Side-chain replacements in a minibinder directed at a bacterial BPSL0067 family protein

Target sequence: MEGKPSVGTKQCVALVKFYAKAPASSLWREGAPVKGNMLLREGTAIATFVNGRYPNHASGNHAALYVGQDAGGIYVIDQWSKVNKIQARKLPFLGKNKHGGWADPSNNGDAFSVVE

Starting sequence of the 94-residue binder: VSAARIDREFLEELLKPEDPGSAFIGFMIALSIVQRHGRSSSRKFRRLRRFLRSFLRRAIRRLRRSSDGTVTFSERELRRLNRQEKAAIREILQ

A model of the two together, with the target as the first chain:
Amino acid sequence: MEGKPSVGTKQCVALVKFYAKAPASSLWREGAPVKGNMLLREGTAIATFVNGRYPNHASGNHAALYVGQDAGGIYVIDQWSKVNKIQARKLPFLGKNKHGGWADPSNNGDAFSVVE
Amino acid sequence: VSAARIDREFLEELLKPEDPGSAFIGFMIALSIVQRHGRSSSRKFRRLRRFLRSFLRRAIRRLRRSSDGTVTFSERELRRLNRQEKAAIREILQ
């Protein structure tokens, strides 16, 4: 386990094969915002989007499984490349930066929408 | 949307021996996408979703008790989840 590449390498291959018969992440569309959606079911795929699309950036974009939320943030299950483990964690609502976009989008509950 | 079909080959790949953590989040993301865009109405898929949703709800309870808002899943917990996931997948393949 220690020193192993990011979790899901073989699972990503199987999922890419399955997903290639369906829209790839470049074909994902931004659905409803996660914040305030109290009817959103646990296990729903959510992600950050730019202009309604999931970008292919080195940083600033992220996908996760939704678990729940409260007034301070959303709860997710994800894998972060710097943490070689699957984690459940809380992404606080950080608001917008001075340019009008979401502050620190990949760690900001405000920035997440449902994957459509 | 053609993403509705989870074929046998995909499910059989998920049954192969592998690190329990490597299967979890990718499978859940794919299943969520397929169920949102697909026509899967099988009772067996609903049962699989129910098992995983129960796990997620327990994770929320642990997160709310956590002082730093983070819960790292142990290897033992991930193996248990993986066994339950594979059992449900085997049922679907029957």
């Amino acid at each position: 386990m220690e020193g192993k590449p990011s979790v899901g390498t073989k699972q990503c291959v199987a999922l890419v094969k399955f997903y290639a018969k369906a829209p790839a992440s470049s074909l994902w569309r931004e659905g409803a915002p996660v914040k305030g959606n109290m009817l959103l079911r646990e296990g729903t795929a959510i992600a950050t989007f730019v202009n309604g699309r999931y970008p292919n950036h080195a940083s600033g974009n992220h996908a996760a499984l939704y678990v729940g939320q409260d007034a301070g943030g959303i709860y997710v299950i994800d894998q972060w490349s710097k943490v070689n483990k699957i984690q459940a964690r809380k992404l606080p609502f950080l608001g917008k930066n001075k340019h009008g976009g979401w502050a620190d989008p990949s760690n900001n509950g405000d920035a997440f929408s449902v994957v459509e | 949307v053609s993403a509705a079909r989870i074929d046998r080959e995909f499910l059989e790949e998920l049954l192969k021996p592998e690190d329990p953590g490597s299967a979890f989040i990718g499978f859940m993301i794919a299943l969520s996408i397929v169920q949102r865009h697909g026509r899967s109405s099988s009772r067996k898929f609903r049962r699989l979703r129910r098992f995983l949703r129960s796990f997620l709800r327990r994770a929320i309870r642990r997160l709310r008790r956590s002082s730093d808002g983070t819960v790292t899943f142990s290897e033992r917990e991930l193996r248990r989840l993986n066994r339950q996931e594979k059992a449900a997948i085997r049922e679907i393949l029957q």

The site on the target comprised helical residues between Gln11 and Leu27, neighbouring loops, and strand segments including Gly43 to Ala45, Ala63 to Val67, Tyr75 to Gln79, Asn84 to Lys90 and Val114 to Glu116. All structures and outcomes were computed from models of the complex, and none was measured. Each step was compared with the reference, the best design up to that point. The first reference was the starting binder, which could not be placed reliably on the target.

Step 1 combined I25L in binder helix 2 with I60V in helix 3, neither original residue having assignable contacts. Predicted binding was roughly at parity with the reference, and the pair was not kept. Leu25 lay against target Leu65, Asp78, Gln79 and Ile86, and Val60 against target Val67. Such conservative exchanges probably altered the hydrophobic surface too little to matter.

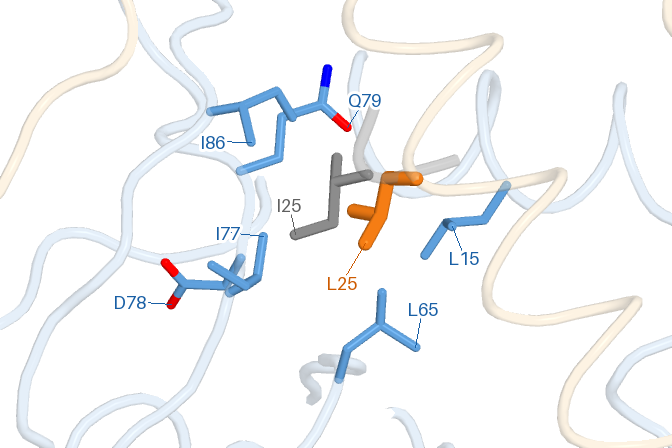
I25L near target Leu65, Asp78, Gln79 and Ile86, with the old side chain gray, the new one orange and target residues blue. Only one of the repeated predictions is pictured each time, with dashes for its possible hydrogen bonds; a bond that most other predictions lack is treated as absent in the text.

Step 2 made G26M in helix 2 and L63N in helix 3, again with no known contacts beforehand. As a result, predicted affinity decreased, and both were discarded. The variant also lacked a dependable pose, so contacts offered no explanation.

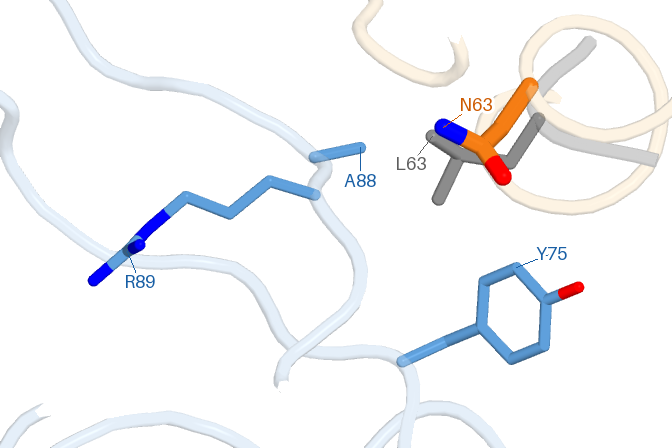
L63N with target Tyr75, Ala88 and Arg89.

Step 3 replaced the same binder glycine alone, as G26Y. The modelled outcome for engagement of the target was an improvement, and this variant became the reference. The complex could now be modelled, although Tyr26 made no consistent contact with the target. Removing a flexible glycine may have steadied helix 2. Methionine should have done likewise, but its effect in step 2 could not be separated from that of L63N.

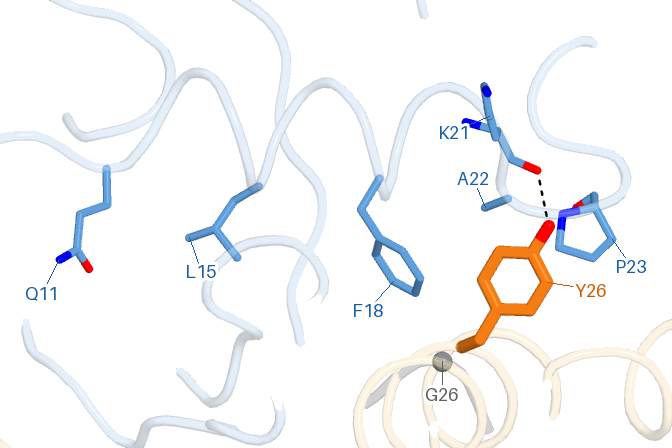
G26Y with target Leu15, Phe18, Lys21 and Ala22.

Step 4 paired S32K in helix 2 with R79N in helix 4. Binder Ser32 had hydrogen-bonded to the backbone of target Gly43 and Ala45, while Arg79 had no regular partner. Predicted affinity was diminished, and the reference stood. The pose became uncertain. A long, charged lysine might not fit where a small hydroxyl had approached the target backbone, though R79N could have contributed.

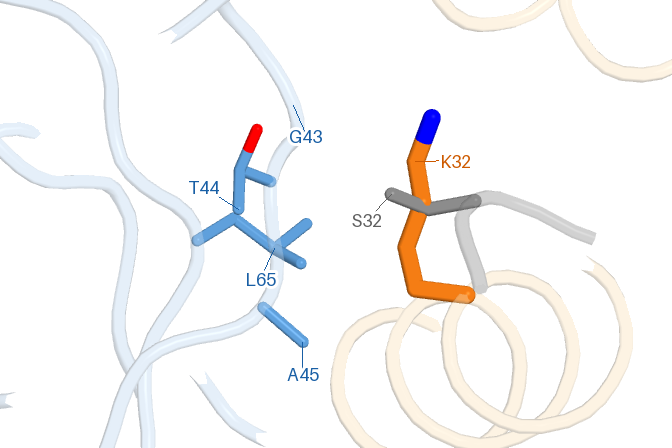
S32K with target Gly43, Thr44, Ala45 and Leu65.

Step 5 introduced I29R in helix 2, where the isoleucine had rested against target Trp28, Ala63, Ala64 and Leu65. Computed binding showed a loss relative to the reference, and the replacement was dropped. No reliable pose remained, plausibly because this nonpolar patch offered nothing to compensate a buried charge.

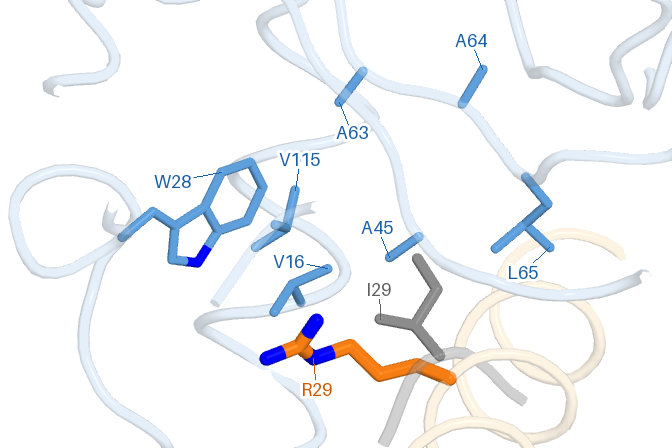
I29R with target Trp28, Ala63, Ala64 and Leu65.

Step 6 made P17I, in the loop after helix 1, and L52K, in helix 3. Neither old residue had touched the target consistently. Predicted affinity increased greatly, and both were carried forward. Ile17 settled against target Ala14, Leu15 and Phe18, whereas Lys52 only grazed target Gly43. Binder Phe10 and Leu14 also reached target Phe18, and binder Glu9 formed a salt bridge with target Lys21. Binder Ile25, Ser32 and His37 gave up contacts with target Ile77, Ala45 and Glu116, respectively. The new hydrophobic cluster suggested that Ile17 helped dock helix 1, but neither replacement was tested alone.

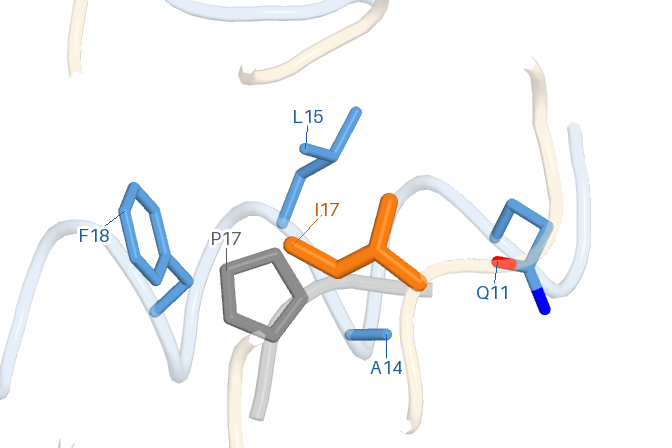
P17I with target Gln11, Ala14, Leu15 and Phe18.

Step 7 combined F10Y and L63Y. Binder Phe10, in helix 1, had contacted target Phe18 and Ala22, and binder Leu63 had contacted target Tyr75 and Ala88. The predicted outcome for engagement was a loss, and neither was adopted. Tyr63 kept the same partners, but the pose shifted, with Tyr10 lying against target Ala24 and Leu27 and hydrogen-bonding to Trp28. Helix 2 gained contacts, while binder Glu9, Leu14 and Ile17 lost theirs with target Lys21, Phe18 and Ala14. The hydroxyl at position 10 may have drawn helix 1 away from its patch, although L63Y could also have played a part.

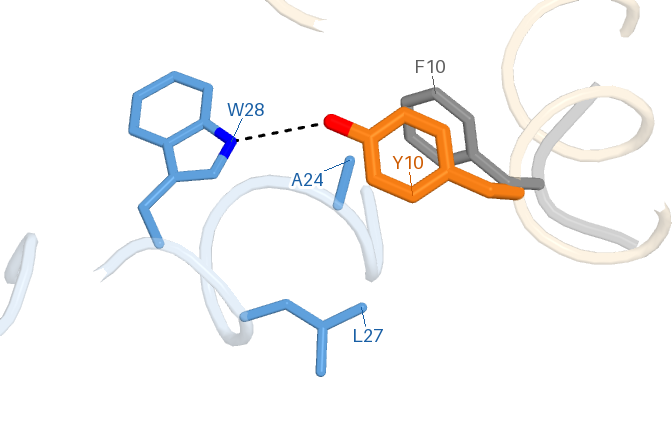
F10Y with target Ala24, Leu27 and Trp28, the old binder superimposed on the new pose.

Step 8 made E18I and I25F. Binder Glu18, in the loop, had leaned on target Gln11 and made a backbone hydrogen bond with it, while Ile25 had met target Asp78, Gln79 and Ile86. Predicted affinity was sharply diminished, and the pair was rejected. The binder could no longer be placed with confidence. Either crowding by the phenyl ring or disturbance of the loop could have been responsible.

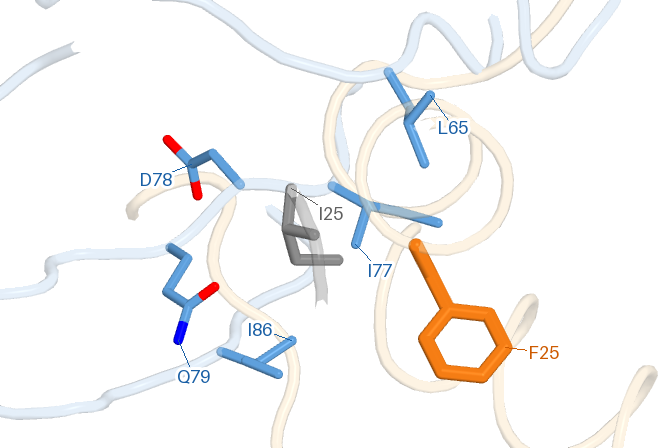
I25F overlaid on the reference pose, with target Leu65, Asp78, Gln79 and Ile86.

Step 9 tested E18I alone at the contact with target Gln11. Computed binding fell far below the reference, which was retained. The pose was again undefined, so this replacement sufficed for a large loss, and the effect of I25F remained unknown. Isoleucine can still make backbone hydrogen bonds, but its branched, nonpolar side chain may have disfavored the loop shape or suited the polar glutamine poorly.

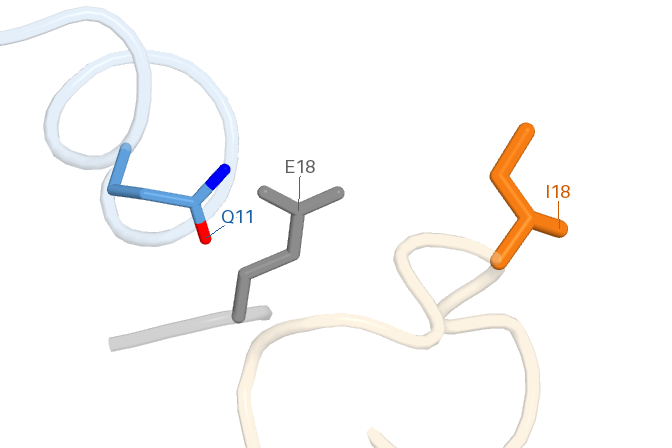
E18I overlaid on the reference pose, with target Gln11.

Step 10 introduced L14F in helix 1 and L56I in helix 3, where the leucines had touched target Phe18 and Gly43, respectively. Predicted affinity increased, and the variant became the reference. Phe14 remained against target Phe18, while Ile56 reached target Glu42 and Leu65 as well as Gly43. Aromatic pairing, a closer fit of helix 3, or both could have accounted for the gain.

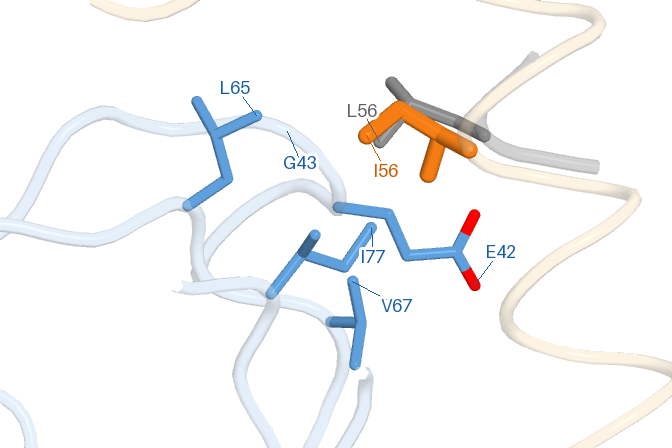
L56I with target Glu42, Gly43, Leu65 and Val67.

Step 11 combined K16R, at the end of helix 1, with E18I. Both original residues had backbone hydrogen bonds with target Gln11. The modelled outcome was a large loss of engagement, and neither was kept. No dependable pose emerged, which E18I alone could have explained.

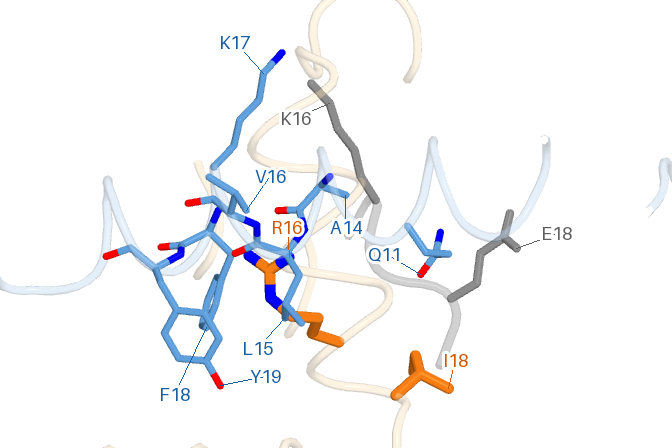
K16R and E18I overlaid on the reference pose, with target Gln11, Ala14 and Leu15.

Step 12 paired E18I with T70R in the binder's first strand. Glu18 had engaged target Gln11, and Thr70 had only brushed target Gln87, Ala88 and Arg89. Predicted affinity was greatly diminished, leaving the reference unchanged. The pose was unresolved, and any effect of Arg70 could not be distinguished from that of the loop replacement.

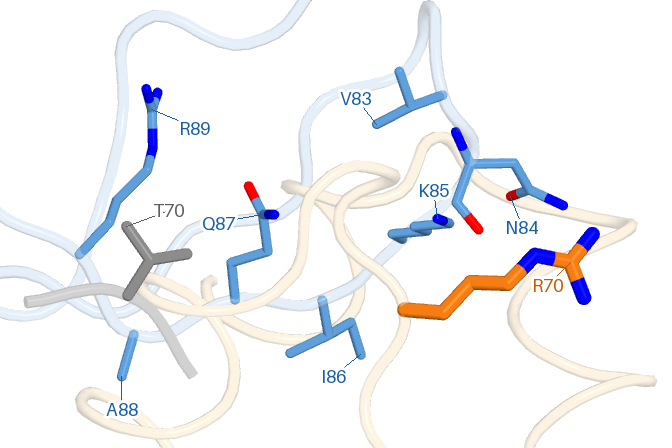
T70R overlaid on the reference pose, with target Gln87, Ala88 and Arg89.

Step 13 applied E18I alone to the reference containing Phe14 and Ile56, in which Glu18 still met target Gln11. Computed binding again showed a large loss, and the replacement was discarded. The binder had no settled position, suggesting that the gain in step 10 had not relieved its dependence on this loop.

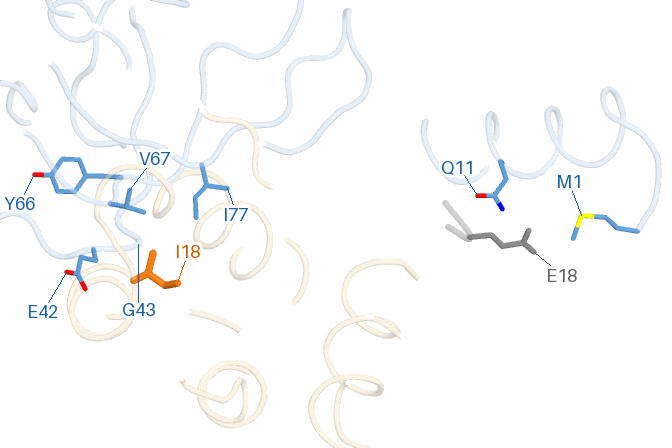
E18I overlaid on the reference pose, with target residues including Gln11.

Step 14 made S32M and V71A. Binder Ser32 had hydrogen-bonded to the backbone of target Gly43, and Val71, in the first strand, had paired backbone to backbone with target Ala88. Predicted affinity decreased steeply, and both were dropped. Ala71 preserved the pairing, while Met32 contacted target Trp28, Ala45 and Val115 in place of the hydrogen bond. The pose shifted, separating binder Phe10, Phe14 and Ser22 from target Ala22, Phe18 and Leu15, respectively. As with lysine, a long side chain at position 32 may have displaced the binder, though V71A was not tested separately.

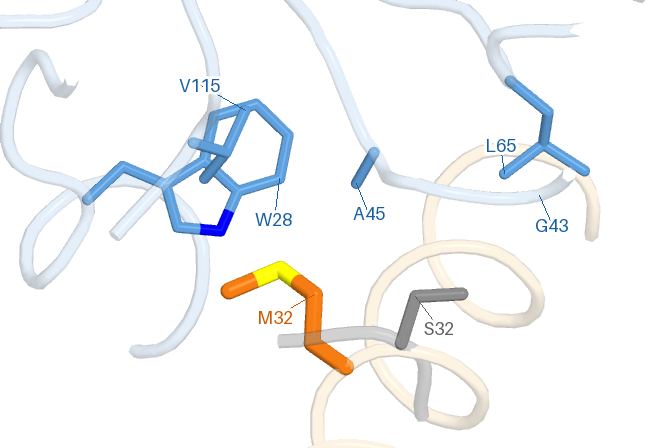
S32M with target Trp28, Gly43, Ala45 and Val115.

Step 15 combined F24I and Y26T in helix 2. Binder Phe24 had touched target Ile86, and Tyr26 by now lay against target Phe18 and Tyr19. The predicted outcome for engagement was essentially no change, and the reference stood. Ile24 still met target Ile86, while Thr26 kept only target Phe18. Binder Asp19 and Ser22 gained hydrogen bonds to target Gln79 as binder Gly21 lost one, and nearby nonpolar contacts were rearranged. These exchanges may have balanced, and neither ring appeared essential.

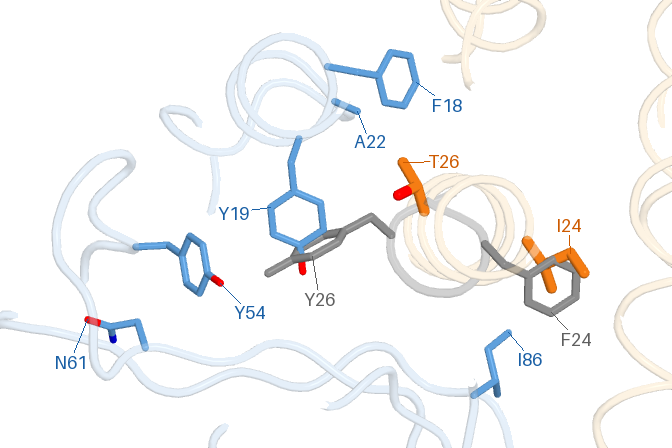
Y26T and F24I with target Phe18, Tyr19 and Ile86.

Step 16 tested K16R alone, where the lysine had a backbone hydrogen bond with target Gln11. Predicted affinity was approximately retained, and the replacement was not adopted. Arg16 only skimmed target Gln11 and Ala14, and binder Thr70 gained contact with target Arg89. Either basic side chain seemed acceptable, supporting E18I as the cause of the loss in step 11.

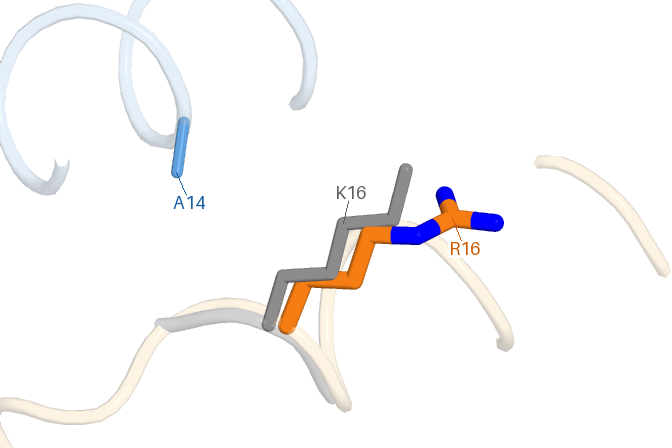
K16R with target Ala14.

The best design overall was that of step 10, carrying L14F, P17I, G26Y, L52K and L56I. Its interface was modelled with confidence, and its predicted binding far exceeded that of the starting binder.

Final sequence: VSAARIDREFLEEFLKIEDPGSAFIYFMIALSIVQRHGRSSSRKFRRLRRFKRSFIRRAIRRLRRSSDGTVTFSERELRRLNRQEKAAIREILQ

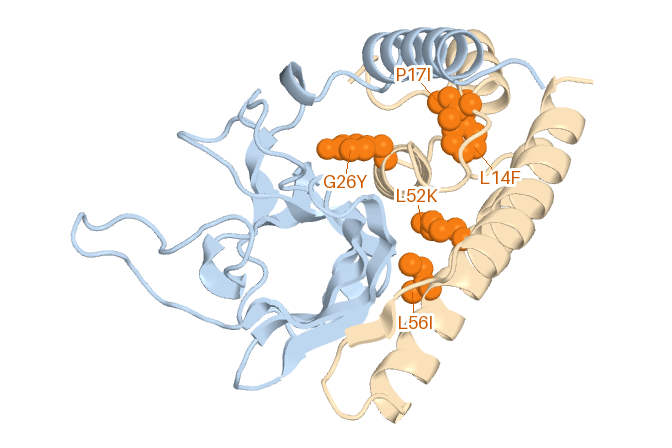
The whole final complex, with the target pale blue, the binder pale orange and side chains differing from the start as orange spheres.

Overall, the predictions favored a nonpolar cluster around target Phe18, supplied by binder Phe10, Phe14, Ile17 and Tyr26, with binder Glu9 pairing with target Lys21 alongside. They favored aliphatic residues over the target's strands: binder Ile25 at Ile86, Ile29 and Ile33 around Trp28, Ile56 at Leu65, and Leu63 at Tyr75. The preferred polar features were binder Glu18 beside target Gln11 and the small Ser32 at the backbone of target Gly43. A salt bridge from binder Arg36 to target Glu116, and backbone pairing of binder Val71 and Phe73 with target Ala88 and Ile86, completed the modelled interface, although their importance was not isolated.

Binder positions 16, 24 and 26 tolerated the substitutes tried in steps 15 and 16. The predictions argued most clearly against isoleucine at binder position 18, arginine at 29 and glycine at 26. Long side chains at 32, tyrosine at 10, and asparagine or tyrosine at 63 were disfavored less certainly, since each was seen only alongside another replacement.